# A nanobody against proteasome assembly chaperone 3

How can one small binder satisfy both oily and charged side chains? This site on proteasome assembly chaperone 3, from Pentapetalae, sets strands bearing phenylalanine, methionine and valine beside a polar helix. Covering the first kind is generally favorable, but polar groups stripped of water need new partners.

Target sequence: MESSVQHFPVTHKECSVVIKGNKTDMVISGYDDHFLVIATQIGSMGTILHARFSMMYSAFVARKDESLSIHPTFNVSVIFGKRDEPMLVACARQLIEHISTSGSSKPLVLSLGLQDHSSETLRGVVSAVTANRVW

Starting nanobody: EVQLVESGGGVVQPGGSLRLSCAASGFTFSDYRMSWVRQAPGKGPEWVSWINFDGSAKFYADSVKGRFTISRDNSKNTLYLQMNSLRPEDTALYYCATDDGDEGRLESSSQGTLVTVSS

The predicted pose of the binder on its target:
Amino acid sequence: MESSVQHFPVTHKECSVVIKGNKTDMVISGYDDHFLVIATQIGSMGTILHARFSMMYSAFVARKDESLSIHPTFNVSVIFGKRDEPMLVACARQLIEHISTSGSSKPLVLSLGLQDHSSETLRGVVSAVTANRVW
Amino acid sequence: EVQLVESGGGVVQPGGSLRLSCAASGFTFSDYRMSWVRQAPGKGPEWVSWINFDGSAKFYADSVKGRFTISRDNSKNTLYLQMNSLRPEDTALYYCATDDGDEGRLESSSQGTLVTVSS
């Protein structure tokens, strides 16, 4: 008789890249009910965001006539950290767009500890995460 | 002034193909996600396809998946819809629309382009 304890691994990748001259350490993990992405240049959590995809009825406006249409909707919220950082929200939005088009309905938890929130830095983060995706 | 001008509609037989274009002006096209929306006679609007700002992510309604391809050329400020294997139920007025992102709202400033698939 054989008895064993099984561990079911999280799908997991680690990498380190240079973005706008800053070493950026990344963890990209898939869990049963969400993805976790960590990108840090400062060795700390920084801002934590949640992003999700849904198909929802929402407004379609044509020449001032308004009606409803079901279409893709992406929602981003800040869980921890500064809430008035639109470039971080844009980063989370872009990542959940890619996750969703891969066929996954899982939400994203994104931790960004970055030296700056310039568009160059955030494009670099999106690119590196996408290259190492687990979705 | 924000302008979207669709073209490329027409009459086509079932199984045929058409390519729709949407010329954008009055805004920074490359900053916007875009959709195609269609409205058949006597029906409400139906979302057809969506593309993100650089074309790296695309979505399709189930009714058109595998037959239609959305694309964009940001250097020409133009959105495209390649429609293959057309069916009579694809007959509709087709609009391109901007996605404002924050509320899931789609807006079009145009009259659309008519596609008629005659059986």
């Amino acid at each position: 008789m054989e008895s064993s304890v099984q561990h079911f691994p999280v799908t997991h990748k680690e990498c380190s890249v240079v973005i706008k001259g800053n070493k950026t350490d990344m963890v990209i993990s898939g869990y049963d009910d969400h993805f976790l992405v960590i990108a840090t240049q400062i060795g700390s959590m920084g801002t934590i965001l949640h992003a999700r995809f849904s198909m929802m009825y929402s407004a379609f406006v044509a020449r001032k006539d308004e009606s409803l249409s079901i279409h893709p909707t992406f929602n981003v919220s800040v869980i921890f950290g500064k809430r008035d950082e639109p470039m971080l929200v844009a980063c989370a939005r872009q990542l959940i767009e890619h996750i969703s088009t891969s066929g996954s309905s899982k939400p994203l938890v994104l931790s960004l500890g970055l030296q700056d929130h310039s568009s160059e830095t955030l494009r670099g983060v999106v690119s590196a995460v996408t290259a190492n995706r687990v979705w | 002034e924000v302008q979207l001008v669709e073209s490329g509609g027409g009459v086509v037989q079932p199984g045929g193909s058409l390519r729709l274009s949407c010329a954008a002006s009055g805004f920074t096209f490359s900053d916007y996600r875009m959709s195609w929306v269609r409205q058949a006679p006597g029906k409400g609007p139906e979302w057809v396809s969506w593309i993100n700002f650089d074309g790296s992510a695309k979505f399709y309604a189930d009714s058109v998946k595998g037959r239609f391809t959305i694309s964009r050329d940001n250097s020409k400020n133009t959105l495209y819809l390649q429609m293959n294997s057309l069916r009579p139920e694809d007959t509709a007025l087709y609009y391109c629309a901007t996605d404002d992102g924050d509320e899931g709202r789609l807006e079009s400033s145009s009259q659309g382009t008519l596609v008629t698939v005659s059986s």

Nothing here is measured in a lab: both the structures and the outcomes are computed. Each mutant is compared with the baseline, the best design so far. Numbering is sequential along each chain and follows no antibody scheme, and all substitutions are in the binder.

## The binding loops

Q: What does E107W, a large aromatic substitution in CDR3, do?

A: Predicted affinity is about the same. Glutamate only grazes target V61, whereas tryptophan rests against it, but the added contact brings no evident benefit. The baseline keeps E107.

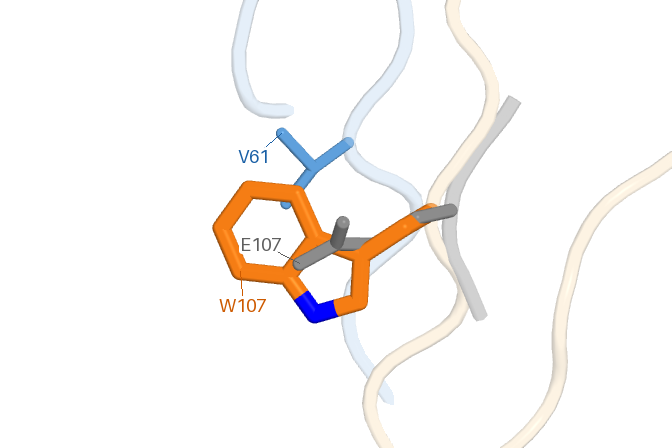
E107W beside target V61, with the old side chain gray, the new one orange and target residues blue. The close-ups each come from a single predicted structure, whose polar contacts are dashed; the description keeps to bonds found in a majority of the models.

Q: What about N52D, which turns a CDR2 amide into an acid?

A: This mutant is predicted to bind far more weakly and is set aside. Binder N52 lightly touches target E97 and H98. The mutant cannot be placed reliably, so repulsion between aspartate and target E97 is only a plausible inference.

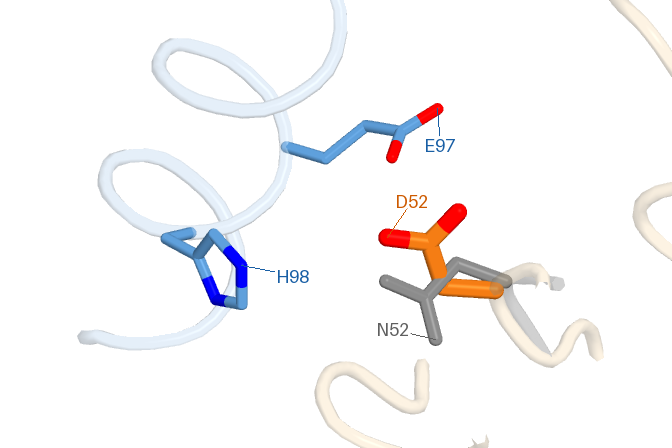
N52D laid onto the earlier design's pose, with target E97 and H98.

Q: Suppose we combine Y32I in CDR1 with R105I in CDR3?

A: The pair is predicted to improve binding and becomes the baseline. Neither residue at binder position 32 touches the target consistently. Isoleucine at 105 meets target V61, as arginine does, and binder Y95 gains contact with target R63. A nonpolar neighbor may suit valine better, but neither substitution can be credited alone.

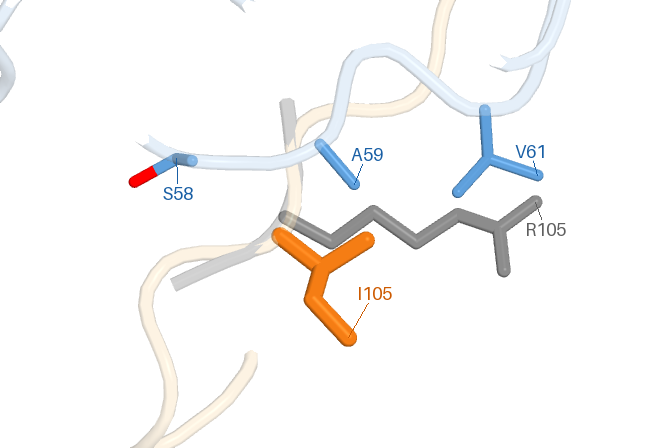
R105I with target S58, A59 and V61.

## Facing the helix

Q: How does R33Y in CDR1 fare alongside D102E in CDR3?

A: Predicted affinity is lower, so neither is kept. Binder R33 forms a salt bridge with target E97, despite lying near the positive target R93. Tyrosine touches both and hydrogen-bonds to E97, but has no charge. Binder D102 also gives up its salt bridge to target R93, which E102 merely brushes. Losing these charge pairs may explain the decline.

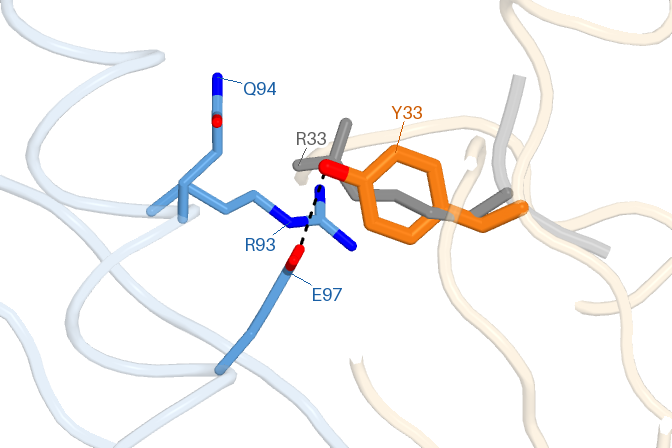
R33Y with target R93, Q94 and E97.

Q: And if R33Y comes with F53L in CDR2?

A: The mutant is predicted to bind much more weakly, and the baseline stands. Tyrosine again trades the salt bridge for a hydrogen bond. Binder F53 lies against target Q94, while the smaller leucine makes no lasting contact, so the two losses may compound.

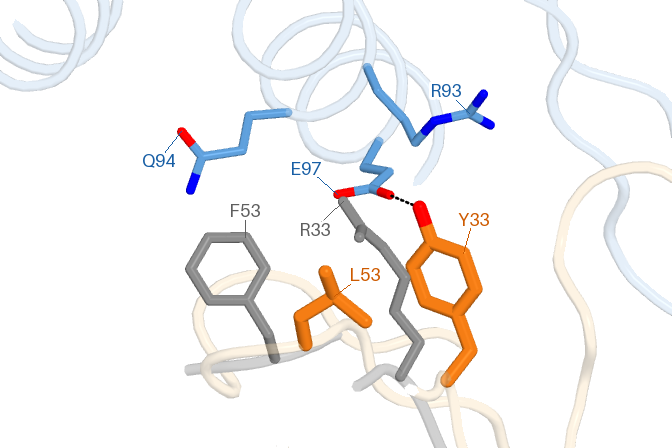
R33Y and F53L with target R93, Q94 and E97.

Q: What follows from S35T, just past CDR1, together with F53Y?

A: They are predicted to impair binding severely and are dropped. Threonine loses serine's faint contact with target H71, while tyrosine still meets target Q94. Hydrogen bonds disappear from binder S56, D99 and L106 to target H98, H71 and A59, respectively. Small additions may shift the wider interface, though which is responsible is unclear.

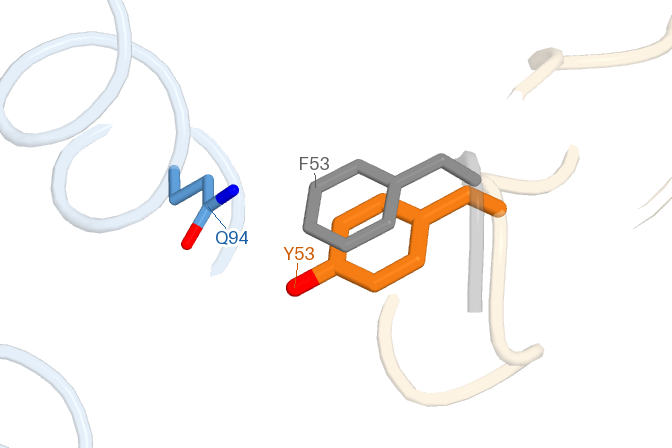
F53Y with target Q94.

Q: What happens when R33Y is paired with I105V in CDR3?

A: Predicted affinity is far lower, leaving the baseline unchanged. The salt bridge to target E97 is again lost, and the shorter valine contacts target A59 instead of V61. Binder D99 also loses its hydrogen bond to target H71. Disturbing helix and strand contacts together may be especially costly.

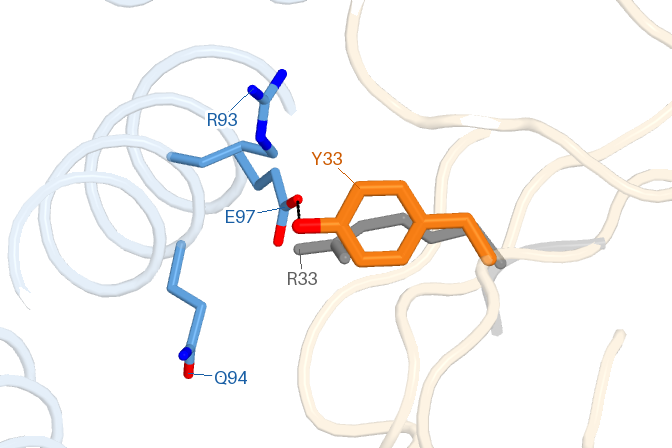
R33Y near target R93, Q94 and E97.

## Along CDR3

Q: What comes of N52S in CDR2 plus D99H in CDR3?

A: This pair is predicted to impair binding greatly and is not retained. In the baseline, binder N52 hydrogen-bonds to target E97, and binder D99 to target H71. Both bonds may depend on side-chain length and shape, but the mutant has no dependable modelled arrangement to inspect.

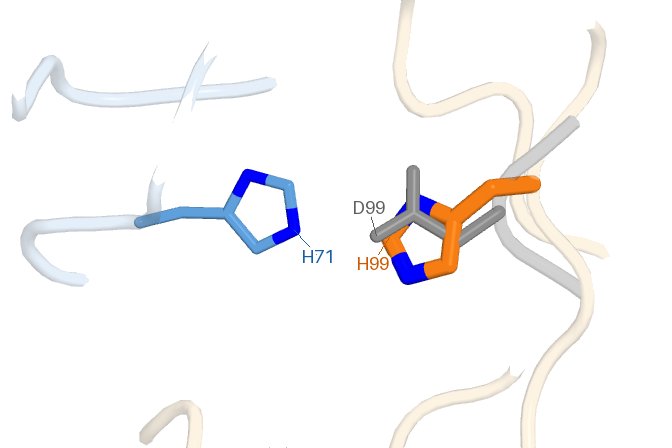
D99H laid onto the earlier design's pose, with target H71.

Q: What does D102E do by itself?

A: Predicted affinity is essentially unchanged, and D102 stays. Here the longer acid preserves the salt bridge to target R93. Backbone hydrogen bonds are gained with target R93 and F74 and lost with target A59 and V61, perhaps balancing out. This points toward R33Y as the liability in their earlier pairing.

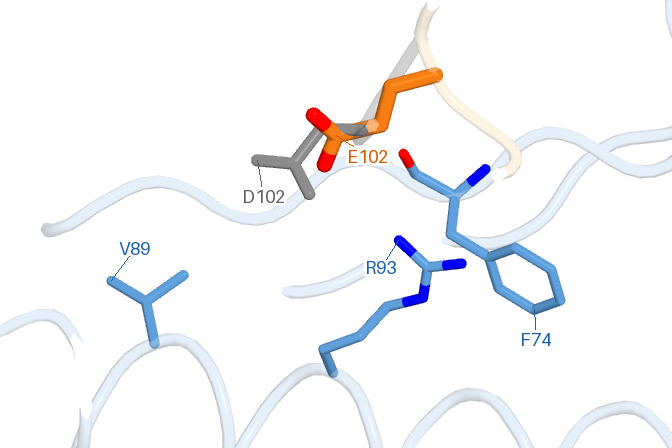
D102E with target F74, V89 and R93.

Q: How about S108Y, near the end of CDR3?

A: The mutant is predicted to bind more tightly and becomes the baseline. Serine touches target F60, yet tyrosine has no stable target contact. Elsewhere, binder Q39 gains a hydrogen bond to target D65, and binder P45 settles against target A62 and D65, while binder L106 loses contacts with target A59 and H71. The benefit seems indirect, perhaps a reseating of the framework.

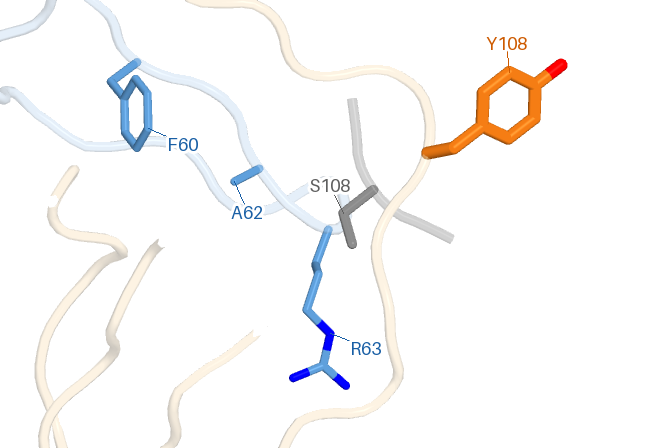
S108Y with target F60, A62 and R63.

## CDR2 and its neighboring strand

Q: What if F59W enlarges a ring on the strand leaving CDR2?

A: Predicted affinity is much lower, so tryptophan is not adopted. Binder F59 nestles among target F53, M55, P72, F74, S100 and T101. Tryptophan may be too bulky there, although no trustworthy pose is available to confirm crowding.

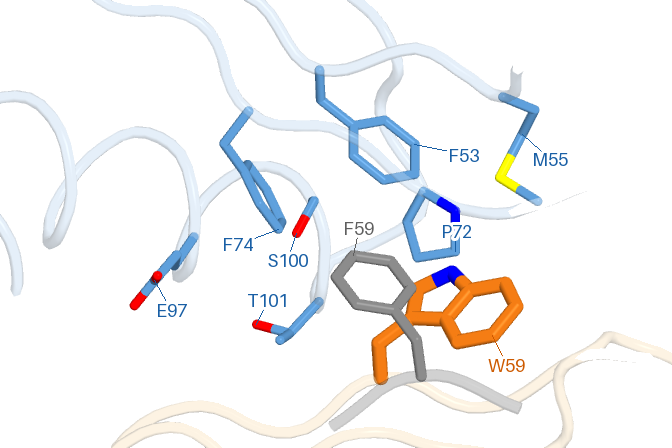
F59W with target F53, M55, P72, F74, E97, S100 and T101.

Q: What if we instead make F59V, along with S56I in CDR2?

A: This mutant is predicted to bind more tightly, and both substitutions join the baseline. Valine retains only the contacts with target F53 and M55. Isoleucine replaces serine's hydrogen bond to target H98 with packing. Binder D54 gains hydrogen bonds to target Q94 and H98, and binder N52 presses against target E97. CDR2 may fit the helix more closely, but the two contributions cannot be separated.

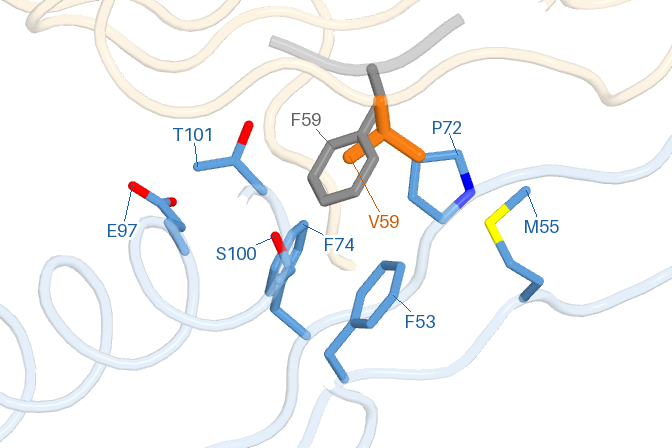
F59V with target F53, M55, P72, F74, E97, S100 and T101.

## Across CDR2 and CDR3

Q: Where do I56L in CDR2 and D102G in CDR3 leave us?

A: Predicted affinity is similar, and the baseline remains. Leucine only skims target H98 and T101, where isoleucine packs against H98. Glycine gives up the salt bridge to target R93 but makes a backbone hydrogen bond to target T73. That salt bridge appears dispensable, at least in this combination.

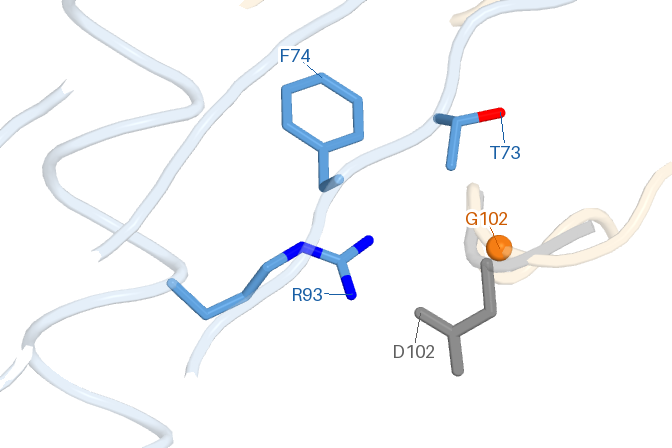
D102G with target T73, F74 and R93.

Q: What is the effect of two lysines, D54K in CDR2 and G101K in CDR3?

A: They are predicted to impair binding sharply and are discarded. Binder D54's hydrogen bonds to target Q94 and H98 vanish, as does binder G101's backbone bond to target F74. Neither lysine finds a steady partner. Added positive charge near target R93, or lost glycine flexibility, could contribute.

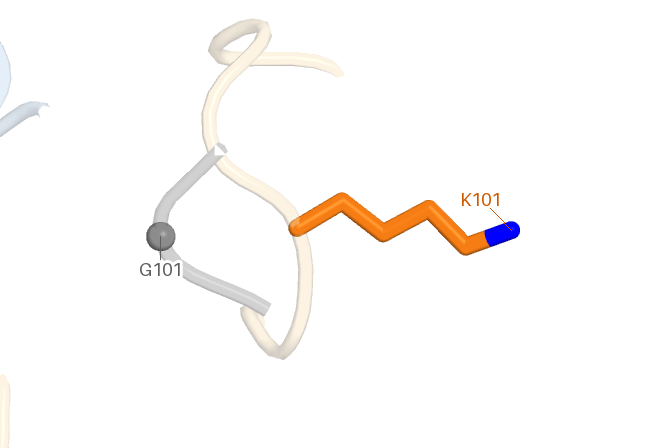
G101K, with the old binder laid onto the new pose and no target residue near enough to draw.

Q: How does D99Y in CDR3 fare?

A: It is predicted to bind far more weakly, so D99 stays. Aspartate both hydrogen-bonds to and rests against target H71, whereas the tyrosine mutant has no reliable placement. Together with the mutant containing D99H, this suggests that a ring is a poor replacement for the short acid.

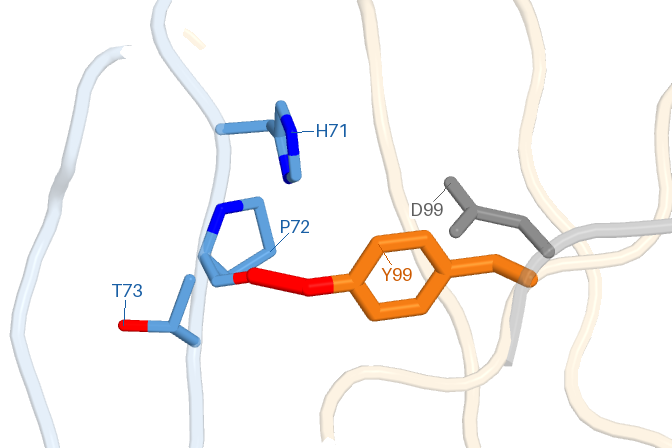
D99Y with target H71, P72 and T73.

## The whole interface

The best design carries Y32I, S56I, F59V, R105I and S108Y, and is predicted to bind far more tightly than the start.

Final sequence: EVQLVESGGGVVQPGGSLRLSCAASGFTFSDIRMSWVRQAPGKGPEWVSWINFDGIAKVYADSVKGRFTISRDNSKNTLYLQMNSLRPEDTALYYCATDDGDEGILEYSSQGTLVTVSS

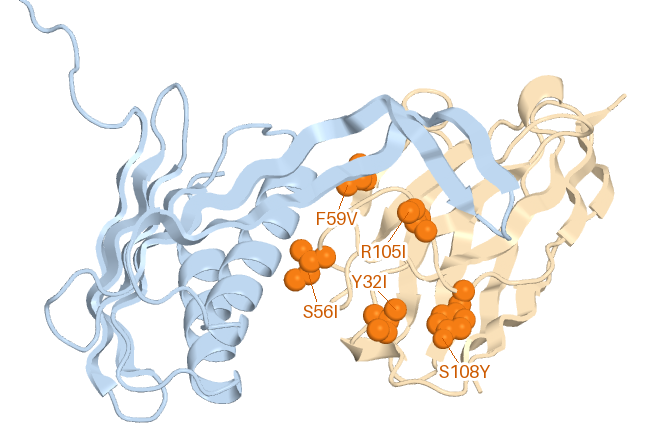
The final complex, with the target pale blue, the binder pale orange and side chains that differ from the start as orange spheres.

Along the helix, the predictions favor matched polar partners: binder R33 and N52 for target E97, and binder D54 for target Q94 and H98. Beside them, binder F53 and I56 supply nonpolar packing.

Across the strands, they favor hydrophobic cover: binder V37, P45, W47 and L106 around target F60, binder W50 on target P72 and F74, and binder I105 on target V61. A compact nonpolar residue at binder position 59 suits target F53 and M55. CDR3 adds a short acid at 99 for target H71, and backbone bonds to target F74 and V61. Tyrosine is favored at binder position 108 despite lacking a steady contact, while positions 102 and 107 show some latitude.

The predictions disfavor aspartate at binder position 52, tryptophan at 59 and tyrosine at 99. With less certainty about individual causes, they also argue against replacing binder R33 or F53, or putting lysines at 54 and 101.